# Side-chain changes in a minibinder against baseplate assembly protein W

The starting design is a 71-residue minibinder with three helices, and it has no well-defined placement on its target, baseplate assembly protein W from Spartinivicinus. All structures and changes in binding described here are computational predictions, with no measurements behind them.

Target sequence: MKTGTQANTGKTVSGIPYLQQRIQDALNTPLGSLVGHRDYGSRVYEIIDRNINPGFYMQVYIRLAEALNNPVNGLDDVKLKEMQLTCVENHQIEITCRFILLENGEPITMEGIIIEQ

Starting binder sequence: SNIRERMARLSREEKEQLAFLIEIIKYAEAMIKAFERLARAGKDPEKNREMAELYSELRDSHARQVERLLQ

Here is the predicted structure of the unmutated complex.
């Protein structure tokens, strides 16, 4: 299981909380915005429409899948099985994702993934 | 299994969910065809095949959700 440093506490984190932090960081980082690492992040920032409809759902899903498949993001721990939009407000999208953990094939559910714009 | 019998028993919410899922699948299928067409035409073929694969995964995921709903 990968490890790192939690930004708000400075503590070493691992396991599912660290995976959720990494997913959230990638989704919240616009592609091209990090100097020196312009291929890190996601295209979620491109979504303009805030109305929940099939097109909006599709835009979020595809951009999530792209971010997970982008090797620069370092999210090869999991395979996406399902995504649900659980809350959409003016400046936040909340999703719940079902993943398979690739190291052992275990299903996991990750709730409360927040994408801010 | 008896899909016709299950469809007759769907609640209003389940019928709305089914319609949503089918709309996602139809959109995904249209996008798959578009990206495959671009790849066959030689337009950035590796990237366009990757996009077609992403939409294929989306289609398959939602097809499984339809299967579960009609189970």
């Amino acid at each position: 299981m990968k490890t790192g440093t939690q930004a708000n506490t400075g503590k070493t984190v691992s396991g599912i909380p660290y995976l959720q932090q990494r997913i959230q960081d990638a989704l919240n980082t616009p592609l091209g915005s990090l100097v020196g690492h312009r291929d890190y992040g996601s295209r979620v920032y491109e979504i303009i429409d805030r109305n929940i409809n099939p097109g909006f759902y599709m835009q979020v899903y595809i951009r999530l899948a792209e971010a997970l498949n982008n090797p620069v993001n370092g999210l090869d721990d999991v395979k996406l099985k399902e995504m649900q939009l659980t809350c959409v407000e003016n400046h936040q999208i909340e999703i719940t994702c079902r993943f398979i953990l690739l190291e052992n094939g275990e299903p996991i559910t990750m709730e409360g993934i927040i994408i801010e714009q | 299994s008896n899909i016709r019998e299950r469809m007759a028993r769907l609640s209003r919410e389940e019928k709305e969910q089914l319609a949503f899922l089918i709309e996602i699948i139809k959109y995904a299928e249209a996008m798959i065809k578009a990206f495959e067409r671009l790849a066959r035409a030689g337009k950035d073929p590796e990237k366009n095949r990757e996009m077609a694969e992403l939409y294929s995964e989306l289609r398959d995921s939602h097809a499984r959700q339809v299967e579960r709903l009609l189970q």

Each round mutates the best binder so far, called the incumbent, and compares the variant with it.

## The binder's second and third helices

Round 1 combines Ile24Val in helix 2 with Glu57Lys in helix 3. Without a settled pose, neither original residue has a known partner. The variant is predicted to bind worse. It too lacks a reliable placement, so the effects of the shorter side chain and the reversed charge cannot be traced.

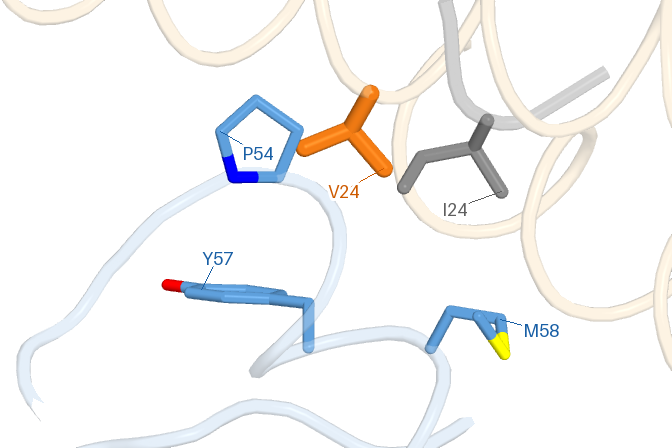
Ile24Val near target Pro54, Tyr57 and Met58, with the old side chain in gray, the new one in orange and target residues in blue. These views use one predicted model apiece and draw its polar contacts as dashes; the description keeps to bonds found in a majority of the models.

Round 2 makes Glu23Met in helix 2 and Leu58Trp in helix 3, again at positions with no assignable contacts. Predicted affinity is lower. The added hydrophobic surface yields no defined complex, leaving the cause unknown.

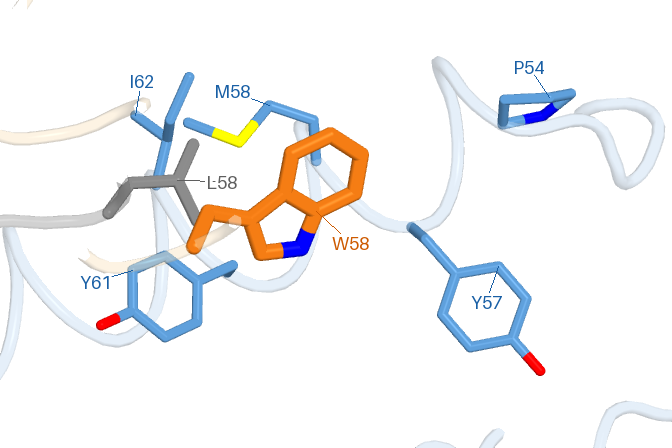
Leu58Trp with target Pro54, Tyr57, Met58, Tyr61 and Ile62.

In round 3, Arg68Lys changes a residue near the end of helix 3 whose partners are likewise undefined. By the model, the variant is less likely to bind. Lysine keeps the charge but offers fewer hydrogen-bond donors, though there is no dependable pose to show whether this matters.

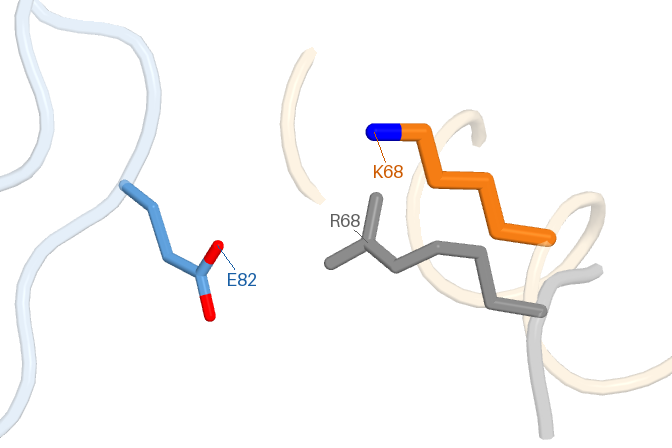
Arg68Lys beside target Glu82.

## Helix 1 and the length of helix 3

Round 4 pairs Met7Ile in helix 1 with Glu50Phe in helix 3, neither position having established contacts. Predicted affinity is far higher, and both mutations enter the incumbent. The binder now adopts a well-defined pose, in which its Phe50 rests against target Asn69 while Ile7 makes no consistent contact. Replacing a carboxylate with a broad packing surface may help seat helix 3, but neither mutation is tested alone.

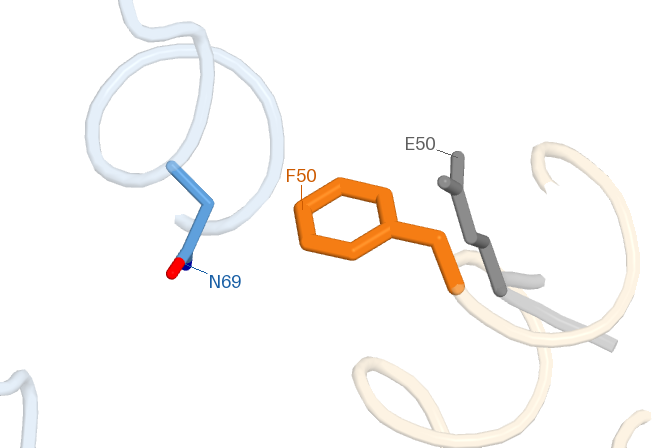
Glu50Phe beside target Asn69.

Round 5 introduces Met51Lys in helix 3, where the methionine only grazes target Arg43 and Glu66. The variant is predicted to bind worse and is set aside. The lysine finds no stable partner. A positive charge may be unwelcome near the target's arginine, although the contacts do not establish this.

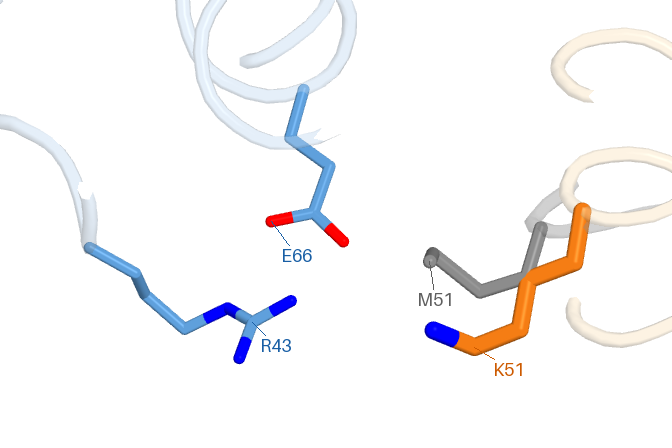
Met51Lys with target Arg43 and Glu66.

Round 6 applies Phe50Leu and His62Phe. Binder Phe50 lies against target Asn69, while binder His62 hydrogen-bonds to target Tyr57 and packs against both it and Tyr61. The model finds this variant far less likely to bind. Its placement becomes uncertain. The smaller side chain at 50, the larger nonpolar ring at 62, or both could be responsible.

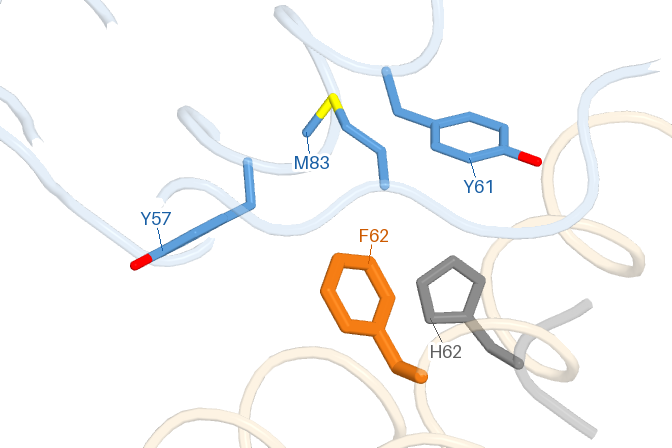
His62Phe with target Tyr57, Tyr61 and Met83.

Round 7 tests Leu58Arg, replacing a helix 3 leucine that leans on target Tyr61. Predicted affinity is lower. The pose again loses definition, plausibly because a long, charged side chain is costly to bury against an aromatic surface.

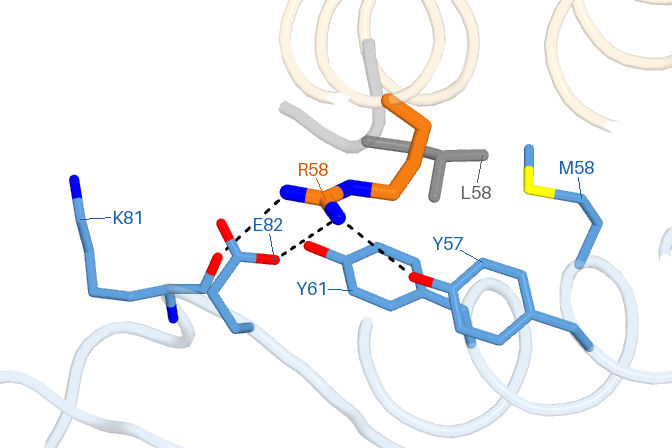
Leu58Arg with target Tyr57, Met58, Tyr61, Lys81 and Glu82.

## Around target Tyr57 and Met58

Round 8 makes Tyr27Asn in helix 2, where the tyrosine sits against target Met58. The variant is predicted to bind far better and becomes the incumbent. Asn27 still touches that methionine, and binder Tyr55 and Leu58 now reach it too, while binder Leu54 loses contact with target Asn69. The bulky ring may have been keeping helix 3 from closing around the methionine.

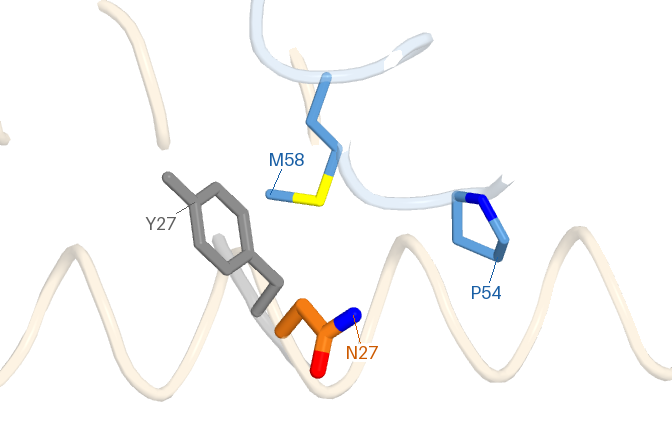
Tyr27Asn with target Pro54 and Met58.

Round 9 combines Met51Lys with His62Leu. Binder Met51 brushes target Arg43, Ile62 and Glu66, and binder His62 retains its hydrogen bond to target Tyr57 and its packing with Tyr57 and Tyr61. Predicted affinity is higher, so both mutations are carried forward.

Binder Leu62 packs against target Tyr57, and Lys51 lies near the similarly charged target Arg43. Binder Phe20 gains target Ile52 and Asn53, binder Leu58 exchanges target Ile62 for Tyr57, and binder Ile24 leaves target Met58. Since Met51Lys alone was unfavorable, the leucine is the more plausible contributor, but the incumbent has changed since that test and His62Leu is not isolated.

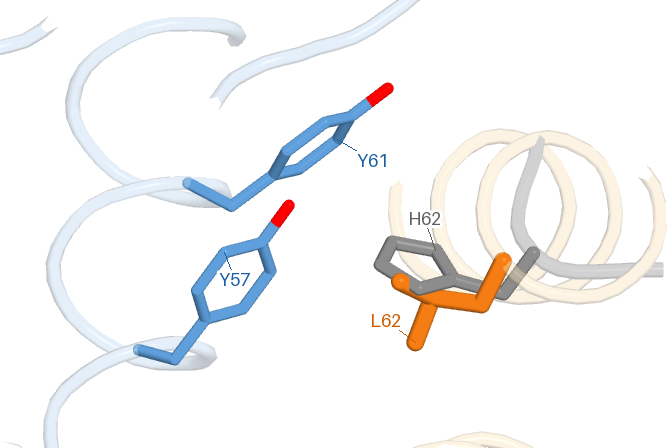
His62Leu with target Tyr57 and Tyr61.

In round 10, Asn27Phe accompanies Leu54His. Binder Asn27 touches target Met58, and binder Leu54, in helix 3, packs against target Glu66. The variant is predicted to bind far worse. No reliable pose remains. Renewed crowding by a ring at 27 would agree with round 8, although the more polar histidine at 54 may also contribute.

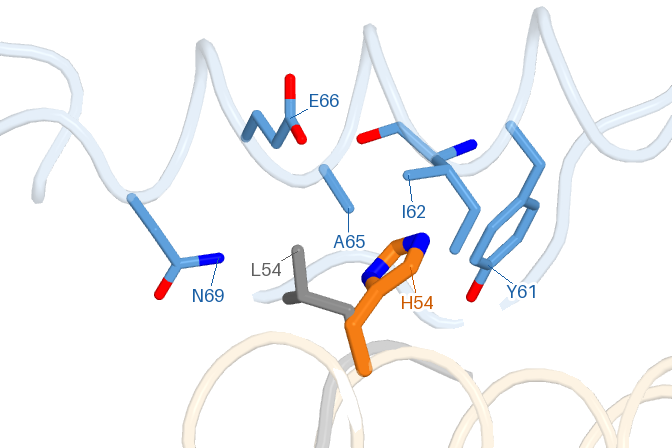
Leu54His, laid onto the earlier design's pose, with target Tyr61, Ile62, Ala65, Glu66 and Asn69.

## The target's strand, loop and helix

Round 11 tests Ser61Trp in helix 3. The serine hydrogen-bonds to the backbone of target Lys81, in a strand. By the model, binding becomes far less likely. The binder loses its defined placement, probably because tryptophan removes the hydroxyl and forces a large ring into a close approach to the backbone.

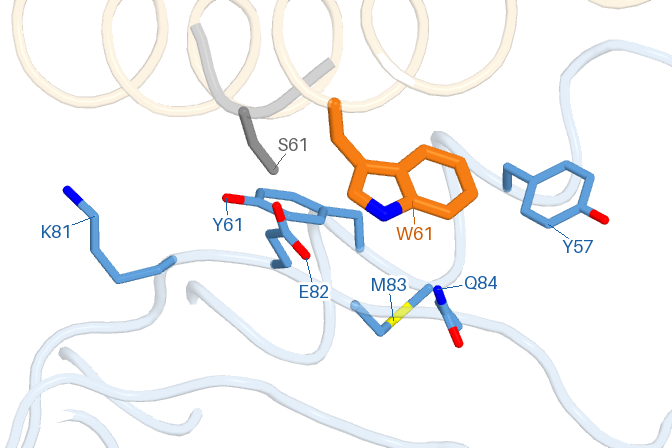
Ser61Trp with target Tyr57, Tyr61 and the stretch from Lys81 to Gln84.

Round 12 makes Phe20His and Ile25Val in helix 2. Binder Phe20 spans target Ile52, Asn53, Pro54 and Tyr57, where a loop meets a helix, while Ile25 has no regular target partner. Predicted affinity is lower. Neither new residue holds a contact, and binder Glu23 and Ile24 lose their packing with target Pro54. Histidine may be too polar for this patch, though the valine could also affect the binder's own packing.

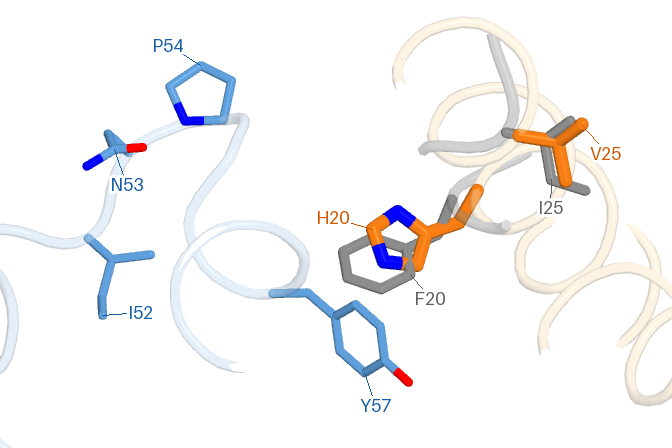
Phe20His and Ile25Val with target Ile52, Asn53, Pro54 and Tyr57.

Round 13 pairs Phe50Leu with Leu58Val. Binder Phe50 contacts target Asn69, and binder Leu58 nestles among target Tyr57, Met58 and Tyr61. The variant is predicted to bind worse.

Val58 keeps the same partners, but Leu50 has no lasting contact. Binder Glu57 and Ser61 now pack against target Tyr61, and the serine hydrogen-bonds to target Tyr57. Meanwhile binder Phe20 loses target Pro54 and Tyr57, and binder Leu54 loses target Glu66. The smaller side chains seem to let the binder shift, with neither separately implicated.

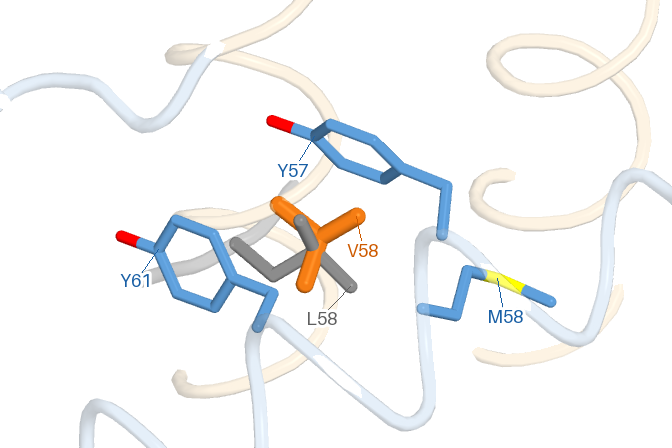
Leu58Val with target Tyr57, Met58 and Tyr61.

Round 14 introduces Glu57Leu and Leu62Asp. Binder Glu57 forms a salt bridge with target Lys79, and binder Leu62 rests on target Tyr57. The model rates the variant less likely to bind.

The backbone of binder Leu57 hydrogen-bonds to target Tyr61, and binder Asp62 hydrogen-bonds to target Tyr57. Binder Ile24 gains packing with target Met58, as does binder Ser61 with target Tyr61. These additions apparently fail to repay the lost salt bridge, the cost of stripping water from an aspartate, or both.

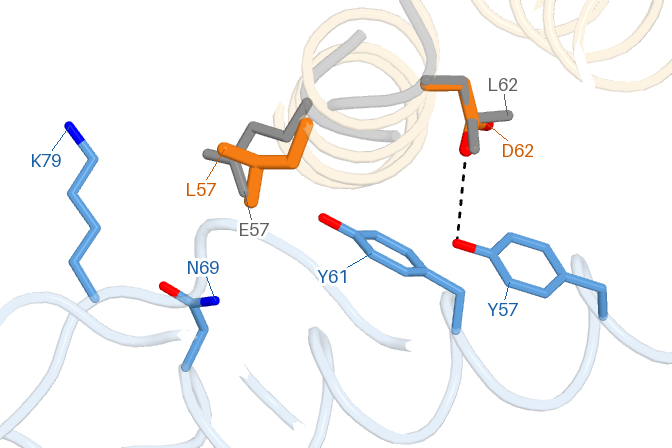
Glu57Leu and Leu62Asp with target Tyr57, Tyr61, Asn69 and Lys79.

Round 15 combines Phe20Leu and Arg64Trp. Binder Phe20 covers the target patch running from Ile52 to Tyr57, and Arg64, in helix 3, hydrogen-bonds to the backbone of target Lys81 despite their like charges. Predicted affinity is lower. Leu20 reaches only target Pro54, and Trp64 just skims target Glu82. Reduced coverage and the missing hydrogen bond are both plausible causes.

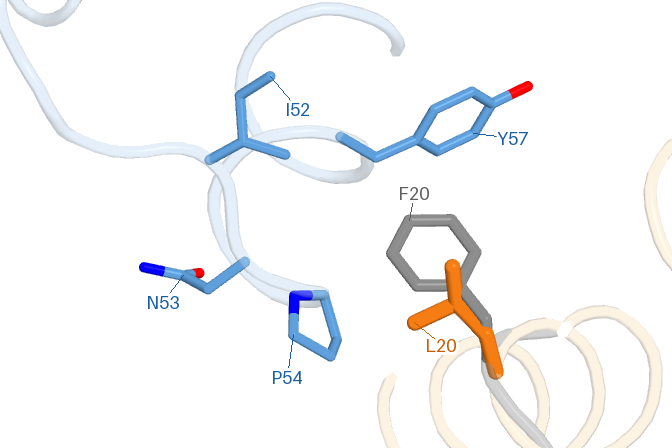
Phe20Leu with target Ile52, Asn53, Pro54 and Tyr57.

Round 16 makes Leu54Ile and Glu57Phe, altering the binder residues that pack against target Glu66 and pair with target Lys79, respectively. This variant is predicted to bind far worse. Binder Ile54 contacts target Ile62 and Ala65 instead, binder Phe57 lies against the lysine without balancing its charge, and binder Phe20 loses target Ile52. The absent salt bridge may matter, as may isoleucine's branching close to the backbone, which suits a helix less well.

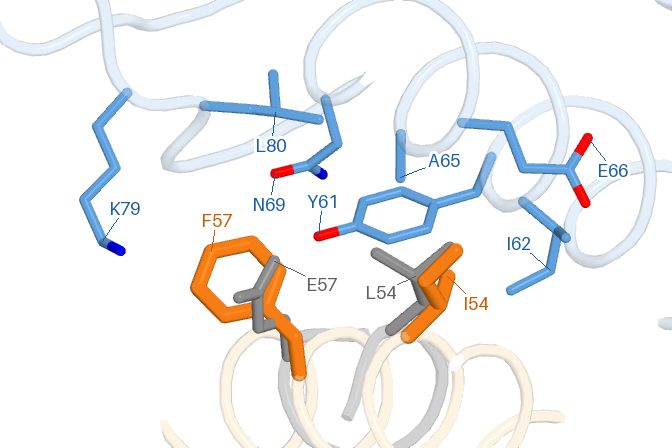
Leu54Ile and Glu57Phe with target Tyr61, Ile62, Ala65, Glu66, Asn69, Lys79 and Leu80.

Round 17 tests Ile24Ala in helix 2, where the isoleucine packs against target Pro54 and Tyr57. Predicted affinity is essentially unchanged, and the incumbent stays. Ala24 keeps only a marginal contact with the proline, while binder Met31 picks up target Met58, which may offset the loss.

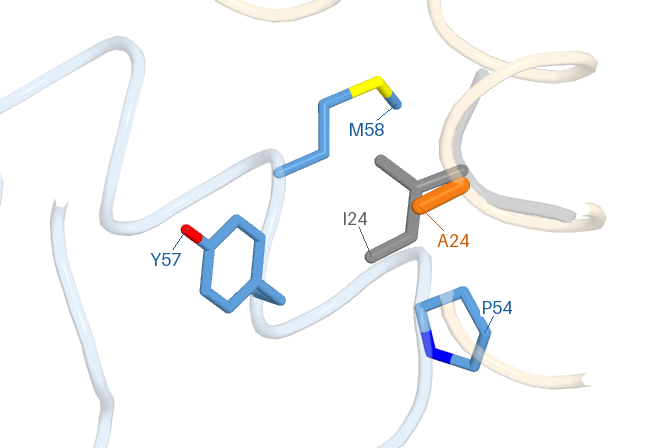
Ile24Ala with target Pro54, Tyr57 and Met58.

## The assembled interface

The best design is the incumbent from round 9, carrying Met7Ile, Tyr27Asn, Glu50Phe, Met51Lys and His62Leu. It is predicted to bind far better than the starting design and has a well-defined interface formed by helices 2 and 3.

Final binder sequence: SNIRERIARLSREEKEQLAFLIEIIKNAEAMIKAFERLARAGKDPEKNRFKAELYSELRDSLARQVERLLQ

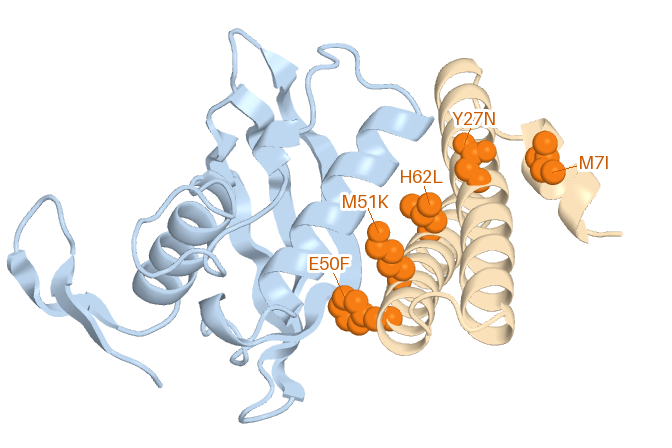
The whole final complex, with the target in pale blue, the binder in pale orange and side chains that differ from the start as orange spheres.

The predictions favor nonpolar packing along the target helix bearing Tyr57, Met58 and Tyr61. Binder Leu58 lies at the center, flanked by Tyr55 and Leu62, with Leu54 against target Glu66. Phenylalanines appear to suit the two ends, binder Phe20 over the target's loop and Pro54, and binder Phe50 against target Asn69, although both are only changed alongside other mutations. Binder position 27 favors compact asparagine over an aromatic ring, while position 24 tolerates alanine.

Along the target's strand, the predictions favor polar partners. Binder Ser61 and Arg64 hydrogen-bond to the backbone of target Lys81, and binder Glu57 and Arg68 form salt bridges with target Lys79 and Glu82. Ile7 and Lys51 are inherited from paired mutations and have no demonstrated benefit of their own.

The clearest features to avoid, by the model, are a large ring at binder position 27 or 61 and arginine at 58. Paired mutations also caution against aspartate at 62, smaller replacements for either phenylalanine, and exchanging Glu57 or Arg64 for hydrophobic residues.